The starting design is a nanobody that rests all three binding loops (CDRs) against its target, a DUF4258 domain-containing protein from Actinomycetes.

Target: MAQFLFVRRIRFTQSARKHRIGTARVLAVIRGQPPRIVPPPGPGLDEQWHWLGVDDRGLELEVIAVLTEKYLLVIHAMPTAFRRNEP

Starting binder: QVQLVESVGGLVQPGDSLRLSCAASGPDFRFYALAWFRQVPGKEREFVSHIDIFGETKYADSVEGRFTISRDSAKRTVYLQMNTLAPEDTAAYYCAAALNPFLRPSERFSFASWGQGTLVTVSS

Co-folded model of the target and the binder:
Amino acid sequence: MAQFLFVRRIRFTQSARKHRIGTARVLAVIRGQPPRIVPPPGPGLDEQWHWLGVDDRGLELEVIAVLTEKYLLVIHAMPTAFRRNEP
Amino acid sequence: QVQLVESVGGLVQPGDSLRLSCAASGPDFRFYALAWFRQVPGKEREFVSHIDIFGETKYADSVEGRFTISRDSAKRTVYLQMNTLAPEDTAAYYCAAALNPFLRPSERFSFASWGQGTLVTVSS
């Protein structure tokens, strides 16, 4: 039954893998709370699904995705600590 | 947040068909997983059917083959086509919506938005 959480409907862009956050950690955040729908970041772009939540290791992640016709496309997955610690 | 309004239900005879609709107002309709639940007085709300944001459907065993859920994004509406109705289908029917399609859709706590319910009575 846990496999029916539509893992086959999730894809990751190359940029979403930049911080090497594995699928299980991203899914834990997505399953843990509803997203916030954010207006398109620019012309010709779609609304984005934003999650801010704690993964299965207890670390807070920011996860961003767009909804395509067949997939939820994760475009960003990053620990929020990386943002707060950058100069 | 989405607001949900069910159509008027009805009084029908066994073997009849009835189609319920549920209109959604508010932003972001295409992002919601949608469901129908029903409740007989004195019992807990039970899952009837679900349709996710990709169009995949699930049905309770008691209605599979007789009921069909569908959605129309242009009309921002979810439907429940109920065929071969029987007295045990008598209940208040509720539509429900969830923004997180990866929760367990058969469980009522997965849904944050609910319609007010509509009565369907199947009598002999």

Numbering runs sequentially along each chain, not by an antibody scheme. CDR1 lies on target Ile37, Glu47 and Trp49; CDR2 meets target Leu67, Tyr71, Arg8 and Arg9; and CDR3 covers target Phe6, Ile30, Pro34 and Leu72. Every structure and binding effect here is computed, and none is measured. Each candidate mutates the incumbent, the best binder so far.

## Candidate 1: CDR1

Q: Binder Asp28 touches target Ile37, near the like-charged Glu47. What would you expect from aspartate 28 to threonine?

A: Expect roughly unchanged binding, so the incumbent stays. Threonine makes no lasting contact; lost packing may offset the relief from repulsion.

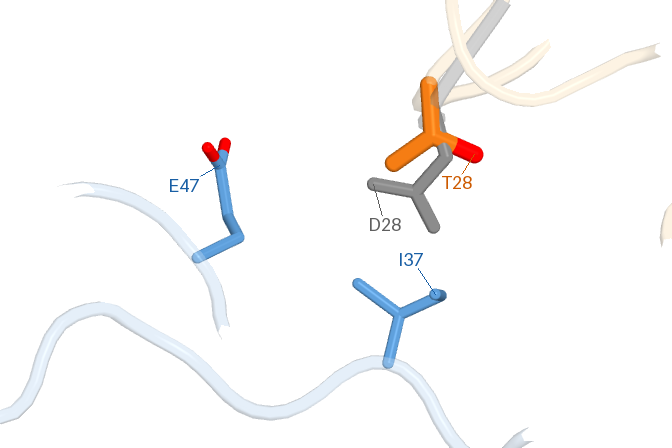
Aspartate 28 to threonine beside target Ile37 and Glu47, with the old side chain gray, the new orange and the target blue. Only one of the repeated predictions is pictured each time, with dashes for its possible hydrogen bonds; some don't hold up in repeat predictions, and the text doesn't count them.

## Candidate 2: CDR1 and CDR2

Q: Binder Phe31 contacts target Ile37, Glu47, Trp49 and Leu67; Asp52 grazes target Phe6; Phe54 contacts target Arg9, Leu67, Lys70 and Tyr71. What is the expected outcome of phenylalanine 31 to valine, aspartate 52 to phenylalanine and phenylalanine 54 to tryptophan?

A: Probably diminished binding. No reliable pose emerges, and the blame cannot be divided.

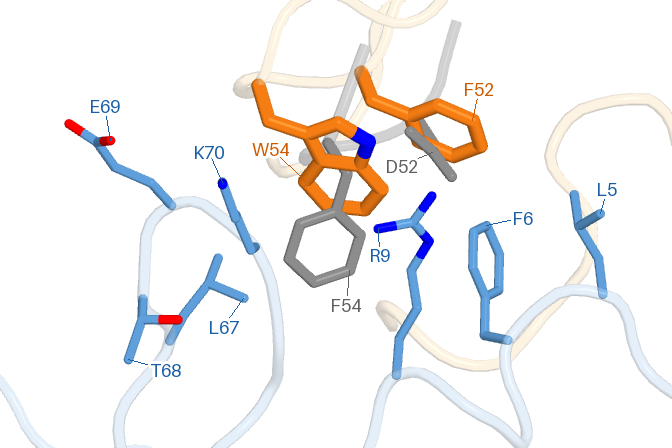
Phenylalanine 54 to tryptophan and aspartate 52 to phenylalanine near target Phe6, Arg9 and Leu67.

## Candidate 3: CDR2 and CDR3

Q: Binder Glu56 forms salt bridges with target Arg8 and Arg9, Pro101 touches target Trp49, and Phe102 covers target Phe6, Ile30 and Leu72. Glutamate 56 to aspartate, proline 101 to phenylalanine and phenylalanine 102 to methionine: keep or toss?

A: Keep; predicted binding improves, making this the incumbent. The pose shifts: Phe101 takes over target Phe6, Ile30 and Leu72 while touching Trp49, Met102 meets target Gln33 and Pro34, and Asp56 retains target Arg9. The ring may suit this hydrophobic patch better from position 101, though the mutations are not separated here.

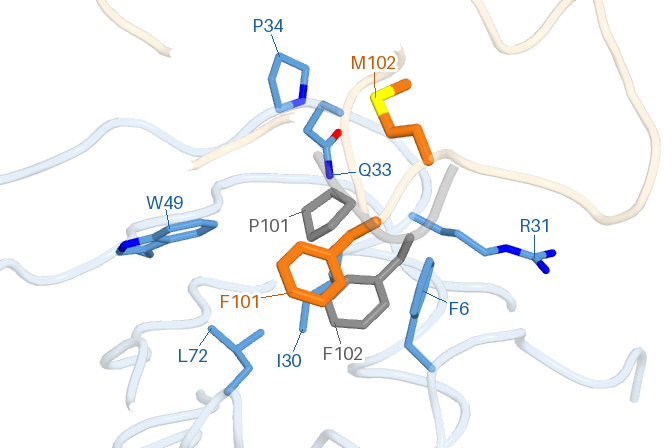
Phenylalanine 102 to methionine and proline 101 to phenylalanine near target Phe6, Ile30, Pro34 and Leu72.

## Candidate 4: CDR2

Q: Binder Phe54 sits against target Arg9, Leu67, Lys70 and Tyr71. Does phenylalanine 54 to glutamine enhance predicted affinity?

A: No, it is greatly diminished, with no dependable pose. A polar amide probably cannot replace the ring's broad packing surface.

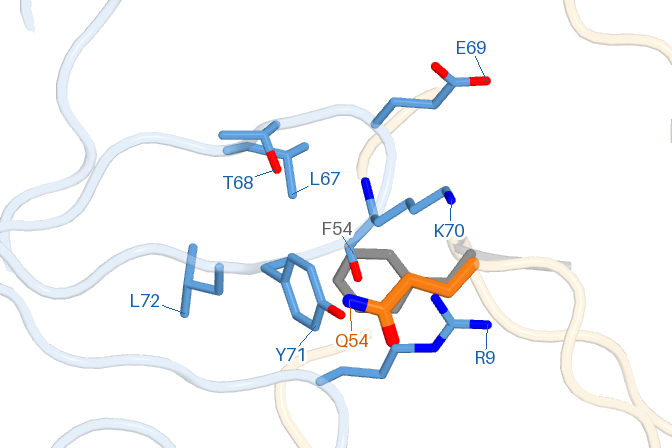
Phenylalanine 54 to glutamine, overlaid on the earlier pose, near target Arg9, Leu67 and Tyr71.

## Candidate 5: CDR1 and CDR3

Q: Binder Arg30 pairs with target Glu47, Leu99 touches target Pro34, and Leu103 touches target Leu5. What would you expect from arginine 30 to lysine, leucine 99 to asparagine and leucine 103 to proline?

A: Expect much weaker binding. The placement becomes uncertain, so contacts cannot single out a cause.

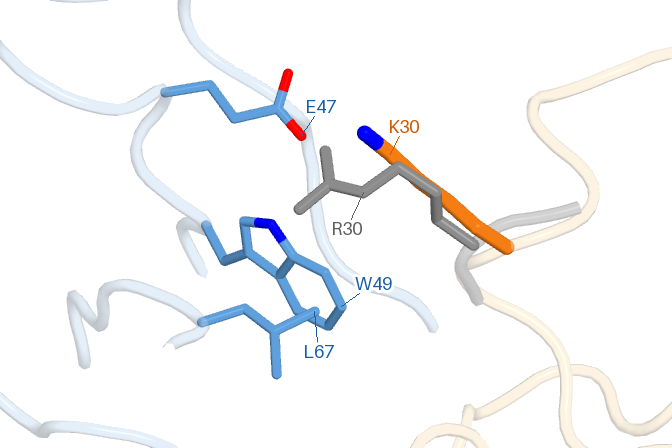
Arginine 30 to lysine near target Glu47 and Trp49.

## Candidate 6: CDR2

Q: Binder Phe54 still contacts target Arg9, Leu67, Lys70 and Tyr71. What is the expected outcome of phenylalanine 54 to methionine?

A: Probably far poorer binding, without a settled pose. Methionine is hydrophobic too, so phenylalanine's flat, rigid shape seems to matter.

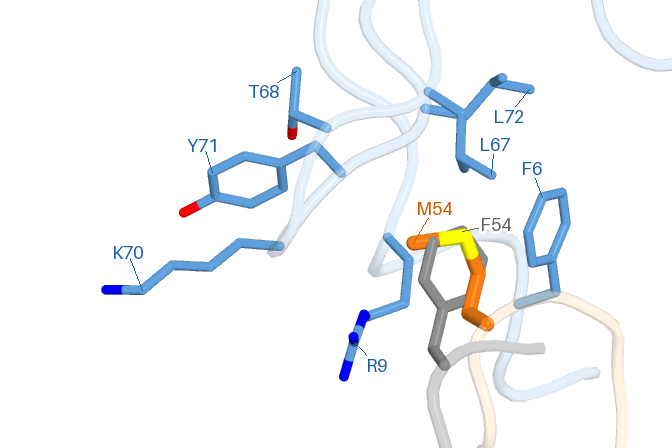
Phenylalanine 54 to methionine near target Arg9, Leu67 and Tyr71.

## Candidate 7: CDR1 and CDR3

Q: Binder Arg30 pairs with target Glu47, Phe31 touches target Ile37 and Trp49, and Phe101 covers the target's Phe6 patch. Arginine 30 to isoleucine, phenylalanine 31 to leucine and phenylalanine 101 to isoleucine: keep or toss?

A: Toss; predicted binding worsens sharply, with no credible pose. Losing the charge or either ring could be responsible.

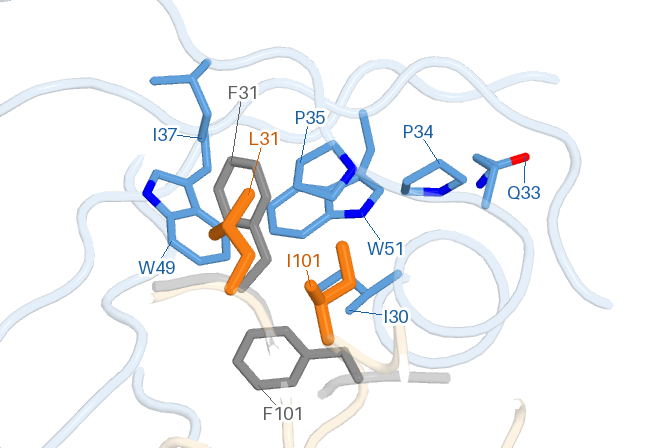
Phenylalanine 101 to isoleucine and phenylalanine 31 to leucine, overlaid on the earlier pose, near target Ile30, Ile37 and Trp49.

## Candidate 8: CDR1 and CDR3

Q: The same binder residues contact target Glu47, Trp49 and Phe6. Do arginine 30 to tyrosine, phenylalanine 31 to tryptophan and phenylalanine 101 to tyrosine enhance predicted affinity?

A: No, it falls steeply, and the pose is unresolved. The larger rings may fit poorly, but the salt bridge is again removed.

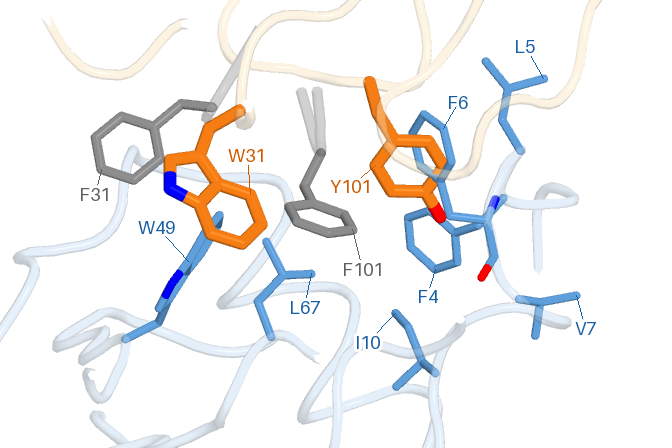
Phenylalanine 31 to tryptophan and phenylalanine 101 to tyrosine, overlaid on the earlier pose, near target Phe6 and Trp49.

## Candidate 9: all three loops

Q: Binder Arg30, Asp52 and Leu103 meet target Glu47, Phe6 and Leu5, respectively. What would you expect from arginine 30 to phenylalanine, aspartate 52 to tryptophan and leucine 103 to phenylalanine?

A: Expect far weaker binding, with no trustworthy pose. Every Arg30 replacement so far fares badly, suggesting that arginine matters, though none comes alone.

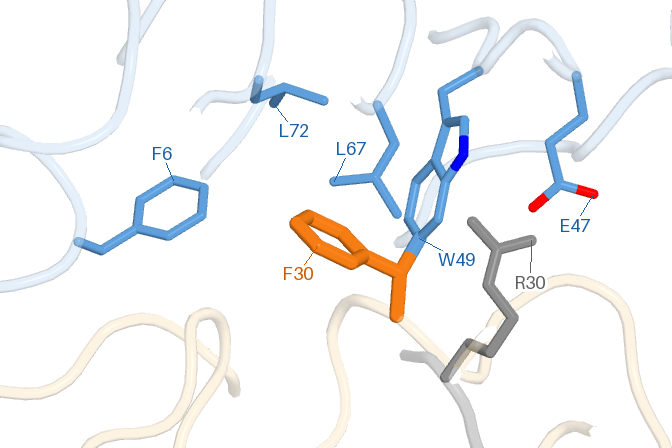
Arginine 30 to phenylalanine near target Glu47 and Trp49.

## Candidate 10: CDR2

Q: Binder Asp56 pairs with target Arg9. What is the expected outcome of aspartate 56 to glutamate?

A: Probably diminished binding. Glutamate reaches both target Arg8 and Arg9, but the pose moves and CDR3 loses contacts with target Leu5, Phe6 and Gln33. The shorter acid may seat the binder better.

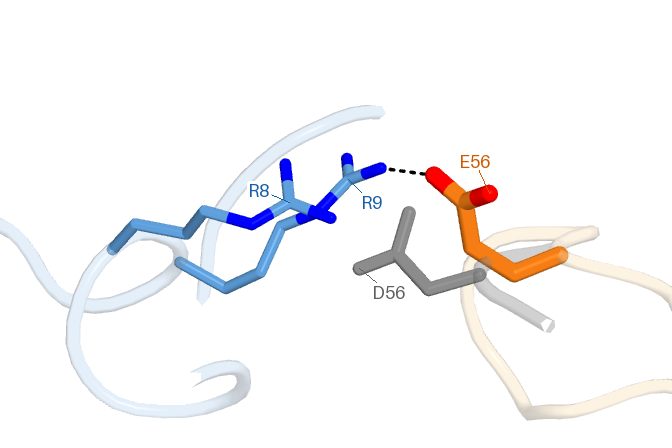
Aspartate 56 to glutamate beside target Arg8 and Arg9.

## Candidate 11: CDR2 and CDR3

Q: Binder Ile53 touches target Leu67, Met102 touches target Gln33 and Pro34, and Arg104 lies near the like-charged target Arg31. Isoleucine 53 to valine, methionine 102 to valine and arginine 104 to asparagine: keep or toss?

A: Toss; predicted binding worsens. In a shifted pose, Val53 only brushes target Leu67, Val102 grazes target Arg31, and Asn104 holds no contact. The shorter side chains probably sacrifice packing.

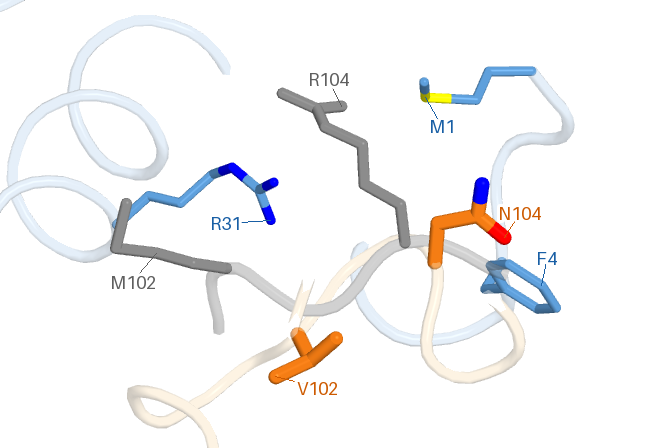
Methionine 102 to valine and arginine 104 to asparagine near target Phe4 and Arg31, with the old binder overlaid on the new pose.

## Candidate 12: CDR2

Q: Binder Asp52 rests on target Phe6. Does aspartate 52 to alanine enhance predicted affinity?

A: No, it drops greatly, leaving no reliable pose. That contact hardly explains the loss; the acid may help shape CDR2.

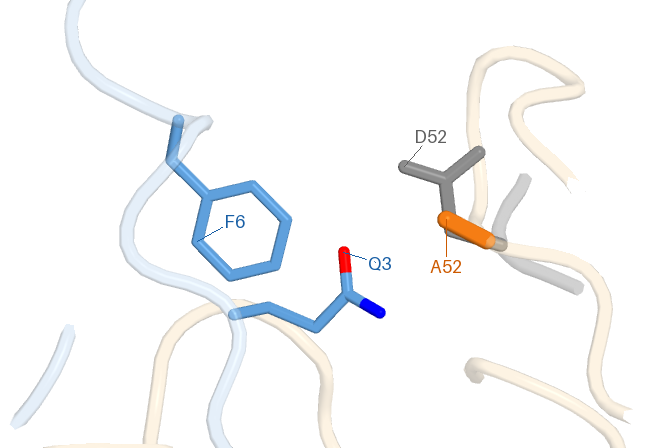
Aspartate 52 to alanine near target Gln3 and Phe6.

## Candidate 13: CDR3

Q: Binder Asn100 touches target Phe6. What would you expect from asparagine 100 to tyrosine?

A: Expect weaker binding. Tyrosine keeps that contact, but binder Met102 loses target Gln33 and binder Pro105 loses target Leu5. The bulkier ring may displace the loop.

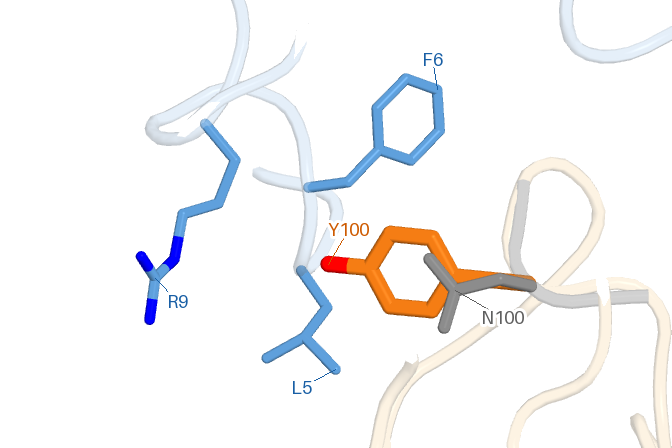
Asparagine 100 to tyrosine near target Leu5 and Phe6.

## Candidate 14: CDR3

Q: Binder Arg104 sits near target Arg31. What is the expected outcome of arginine 104 to aspartate?

A: Probably diminished binding. Aspartate touches target Ala2 instead of forming a salt bridge, and the shifted CDR3 loses contacts with target Phe6 and Gln33. Those losses apparently outweigh any relief from repulsion.

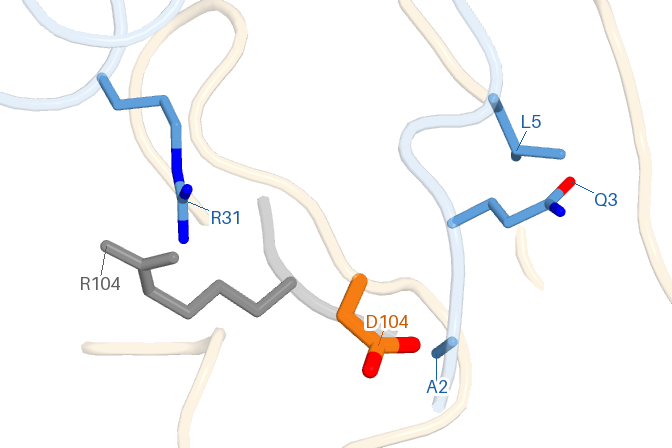
Arginine 104 to aspartate near target Ala2 and Arg31.

## Candidate 15: CDR2 and CDR3

Q: Binder Asp52, Leu99 and Leu103 touch target Phe6, Pro34 and Leu5, respectively. Aspartate 52 to glutamate, leucine 99 to arginine and leucine 103 to tyrosine: keep or toss?

A: Toss; predicted binding worsens. Glu52 touches target Leu5 and hydrogen-bonds to the target's Phe6 backbone, but Arg99 finds no stable partner and Tyr103 just skims target Gln3 and Phe4. Lost leucine packing may be the cost.

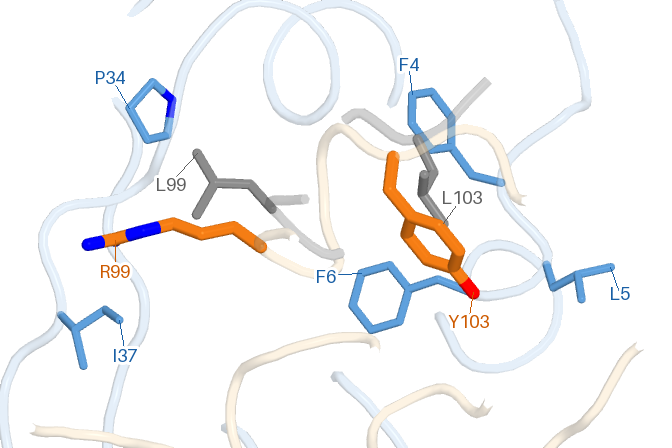
Leucine 103 to tyrosine and leucine 99 to arginine near target Phe4, Leu5 and Pro34.

## Candidate 16: CDR3

Q: Binder Met102 lies on target Gln33 and Pro34. Does methionine 102 to valine alone enhance predicted affinity?

A: No, it is greatly diminished, with no settled pose. Short, branched valine may lack the reach, although why it fares worse alone than in candidate 11 is unclear.

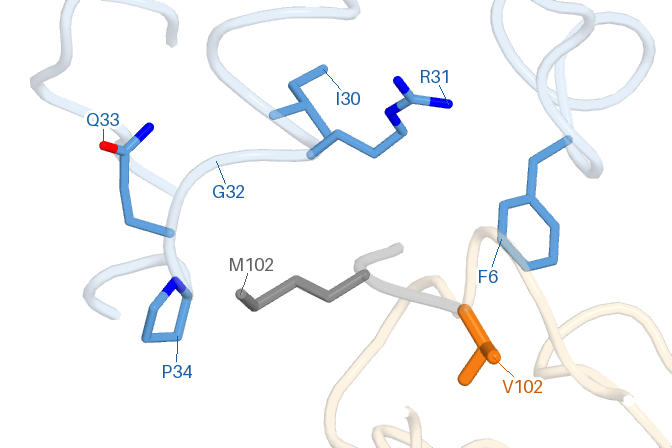
Methionine 102 to valine, overlaid on the earlier pose, near target Gln33 and Pro34.

## Candidate 17: CDR3

Q: Binder Leu99 and Asn100 touch target Pro34 and Phe6, while Arg104 neighbors target Arg31. What would you expect from leucine 99 to phenylalanine, asparagine 100 to phenylalanine and arginine 104 to asparagine?

A: Expect weaker binding. The rings merely keep the old partners, and Asn104 has none. Contacts with target Gln33 and Leu5 vanish as in candidate 13, again suggesting crowding at position 100.

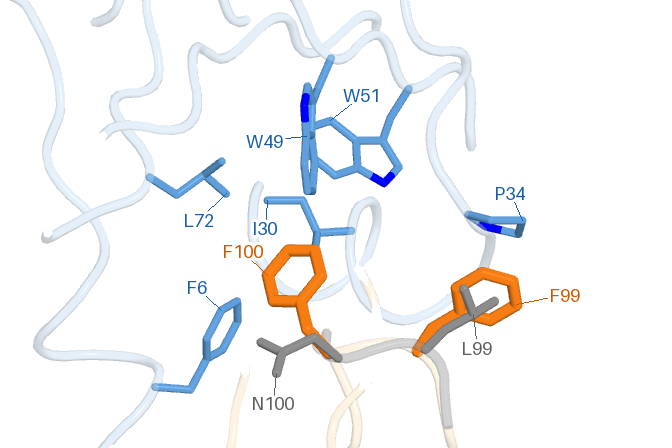
Leucine 99 and asparagine 100, each to phenylalanine, near target Phe6 and Pro34.

## Candidate 18: CDR3

Q: Binder Leu103 touches target Leu5. What is the expected outcome of leucine 103 to proline?

A: Probably much improved binding, making this the incumbent. Proline leans on target Arg31. Binder Arg30, Phe31 and Leu99 gain target Trp49, Pro34 and Gln33, respectively, although binder Asn100, Phe101 and Met102 each lose a partner. Proline may stiffen CDR3 in a favorable shape. Candidate 5 contains it too, so its loss likely traces to the accompanying mutations.

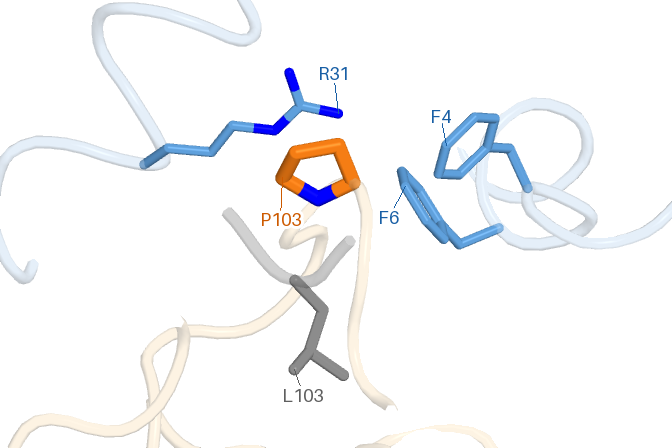
Leucine 103 to proline near target Phe6 and Arg31, with the old binder overlaid on the new pose.

## What the target wants

Candidate 18 is the best overall, carrying Asp56, Phe101, Met102 and Pro103. Its predicted binding far exceeds the start's, with moderate confidence in the interface.

Final binder: QVQLVESVGGLVQPGDSLRLSCAASGPDFRFYALAWFRQVPGKEREFVSHIDIFGDTKYADSVEGRFTISRDSAKRTVYLQMNTLAPEDTAAYYCAAALNFMPRPSERFSFASWGQGTLVTVSS

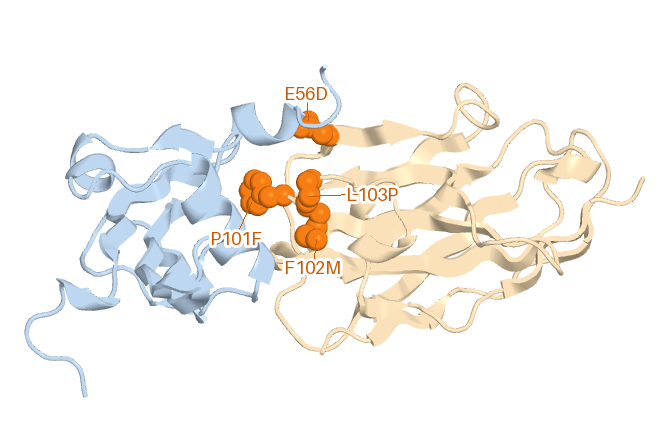
The final complex, with the target pale blue, the binder pale orange and mutated side chains as orange spheres.

The predictions favor phenylalanines at binder positions 31, 54 and 101. Phe31 covers target Pro34, Pro35, Ile37 and Trp49. Phe54, the best supported by single mutations, meets target Arg9, Leu67, Lys70, Tyr71 and Leu72. Phe101 packs against target Phe6, Ile10, Leu27, Ile30 and Leu72, while its backbone hydrogen-bonds to target Arg31.

Around these, they favor binder Arg30 paired with target Glu47, a short acid at 56 for target Arg9, and aspartate at 52. Binder Ile53 and Leu99 add hydrophobic packing, with methionine at 102 and proline at 103 against target Arg31. They disfavor glutamine or methionine at 54, alanine at 52, valine at 102, rings at 100, and extra salt bridges or charge reversals that cost CDR3 its packing.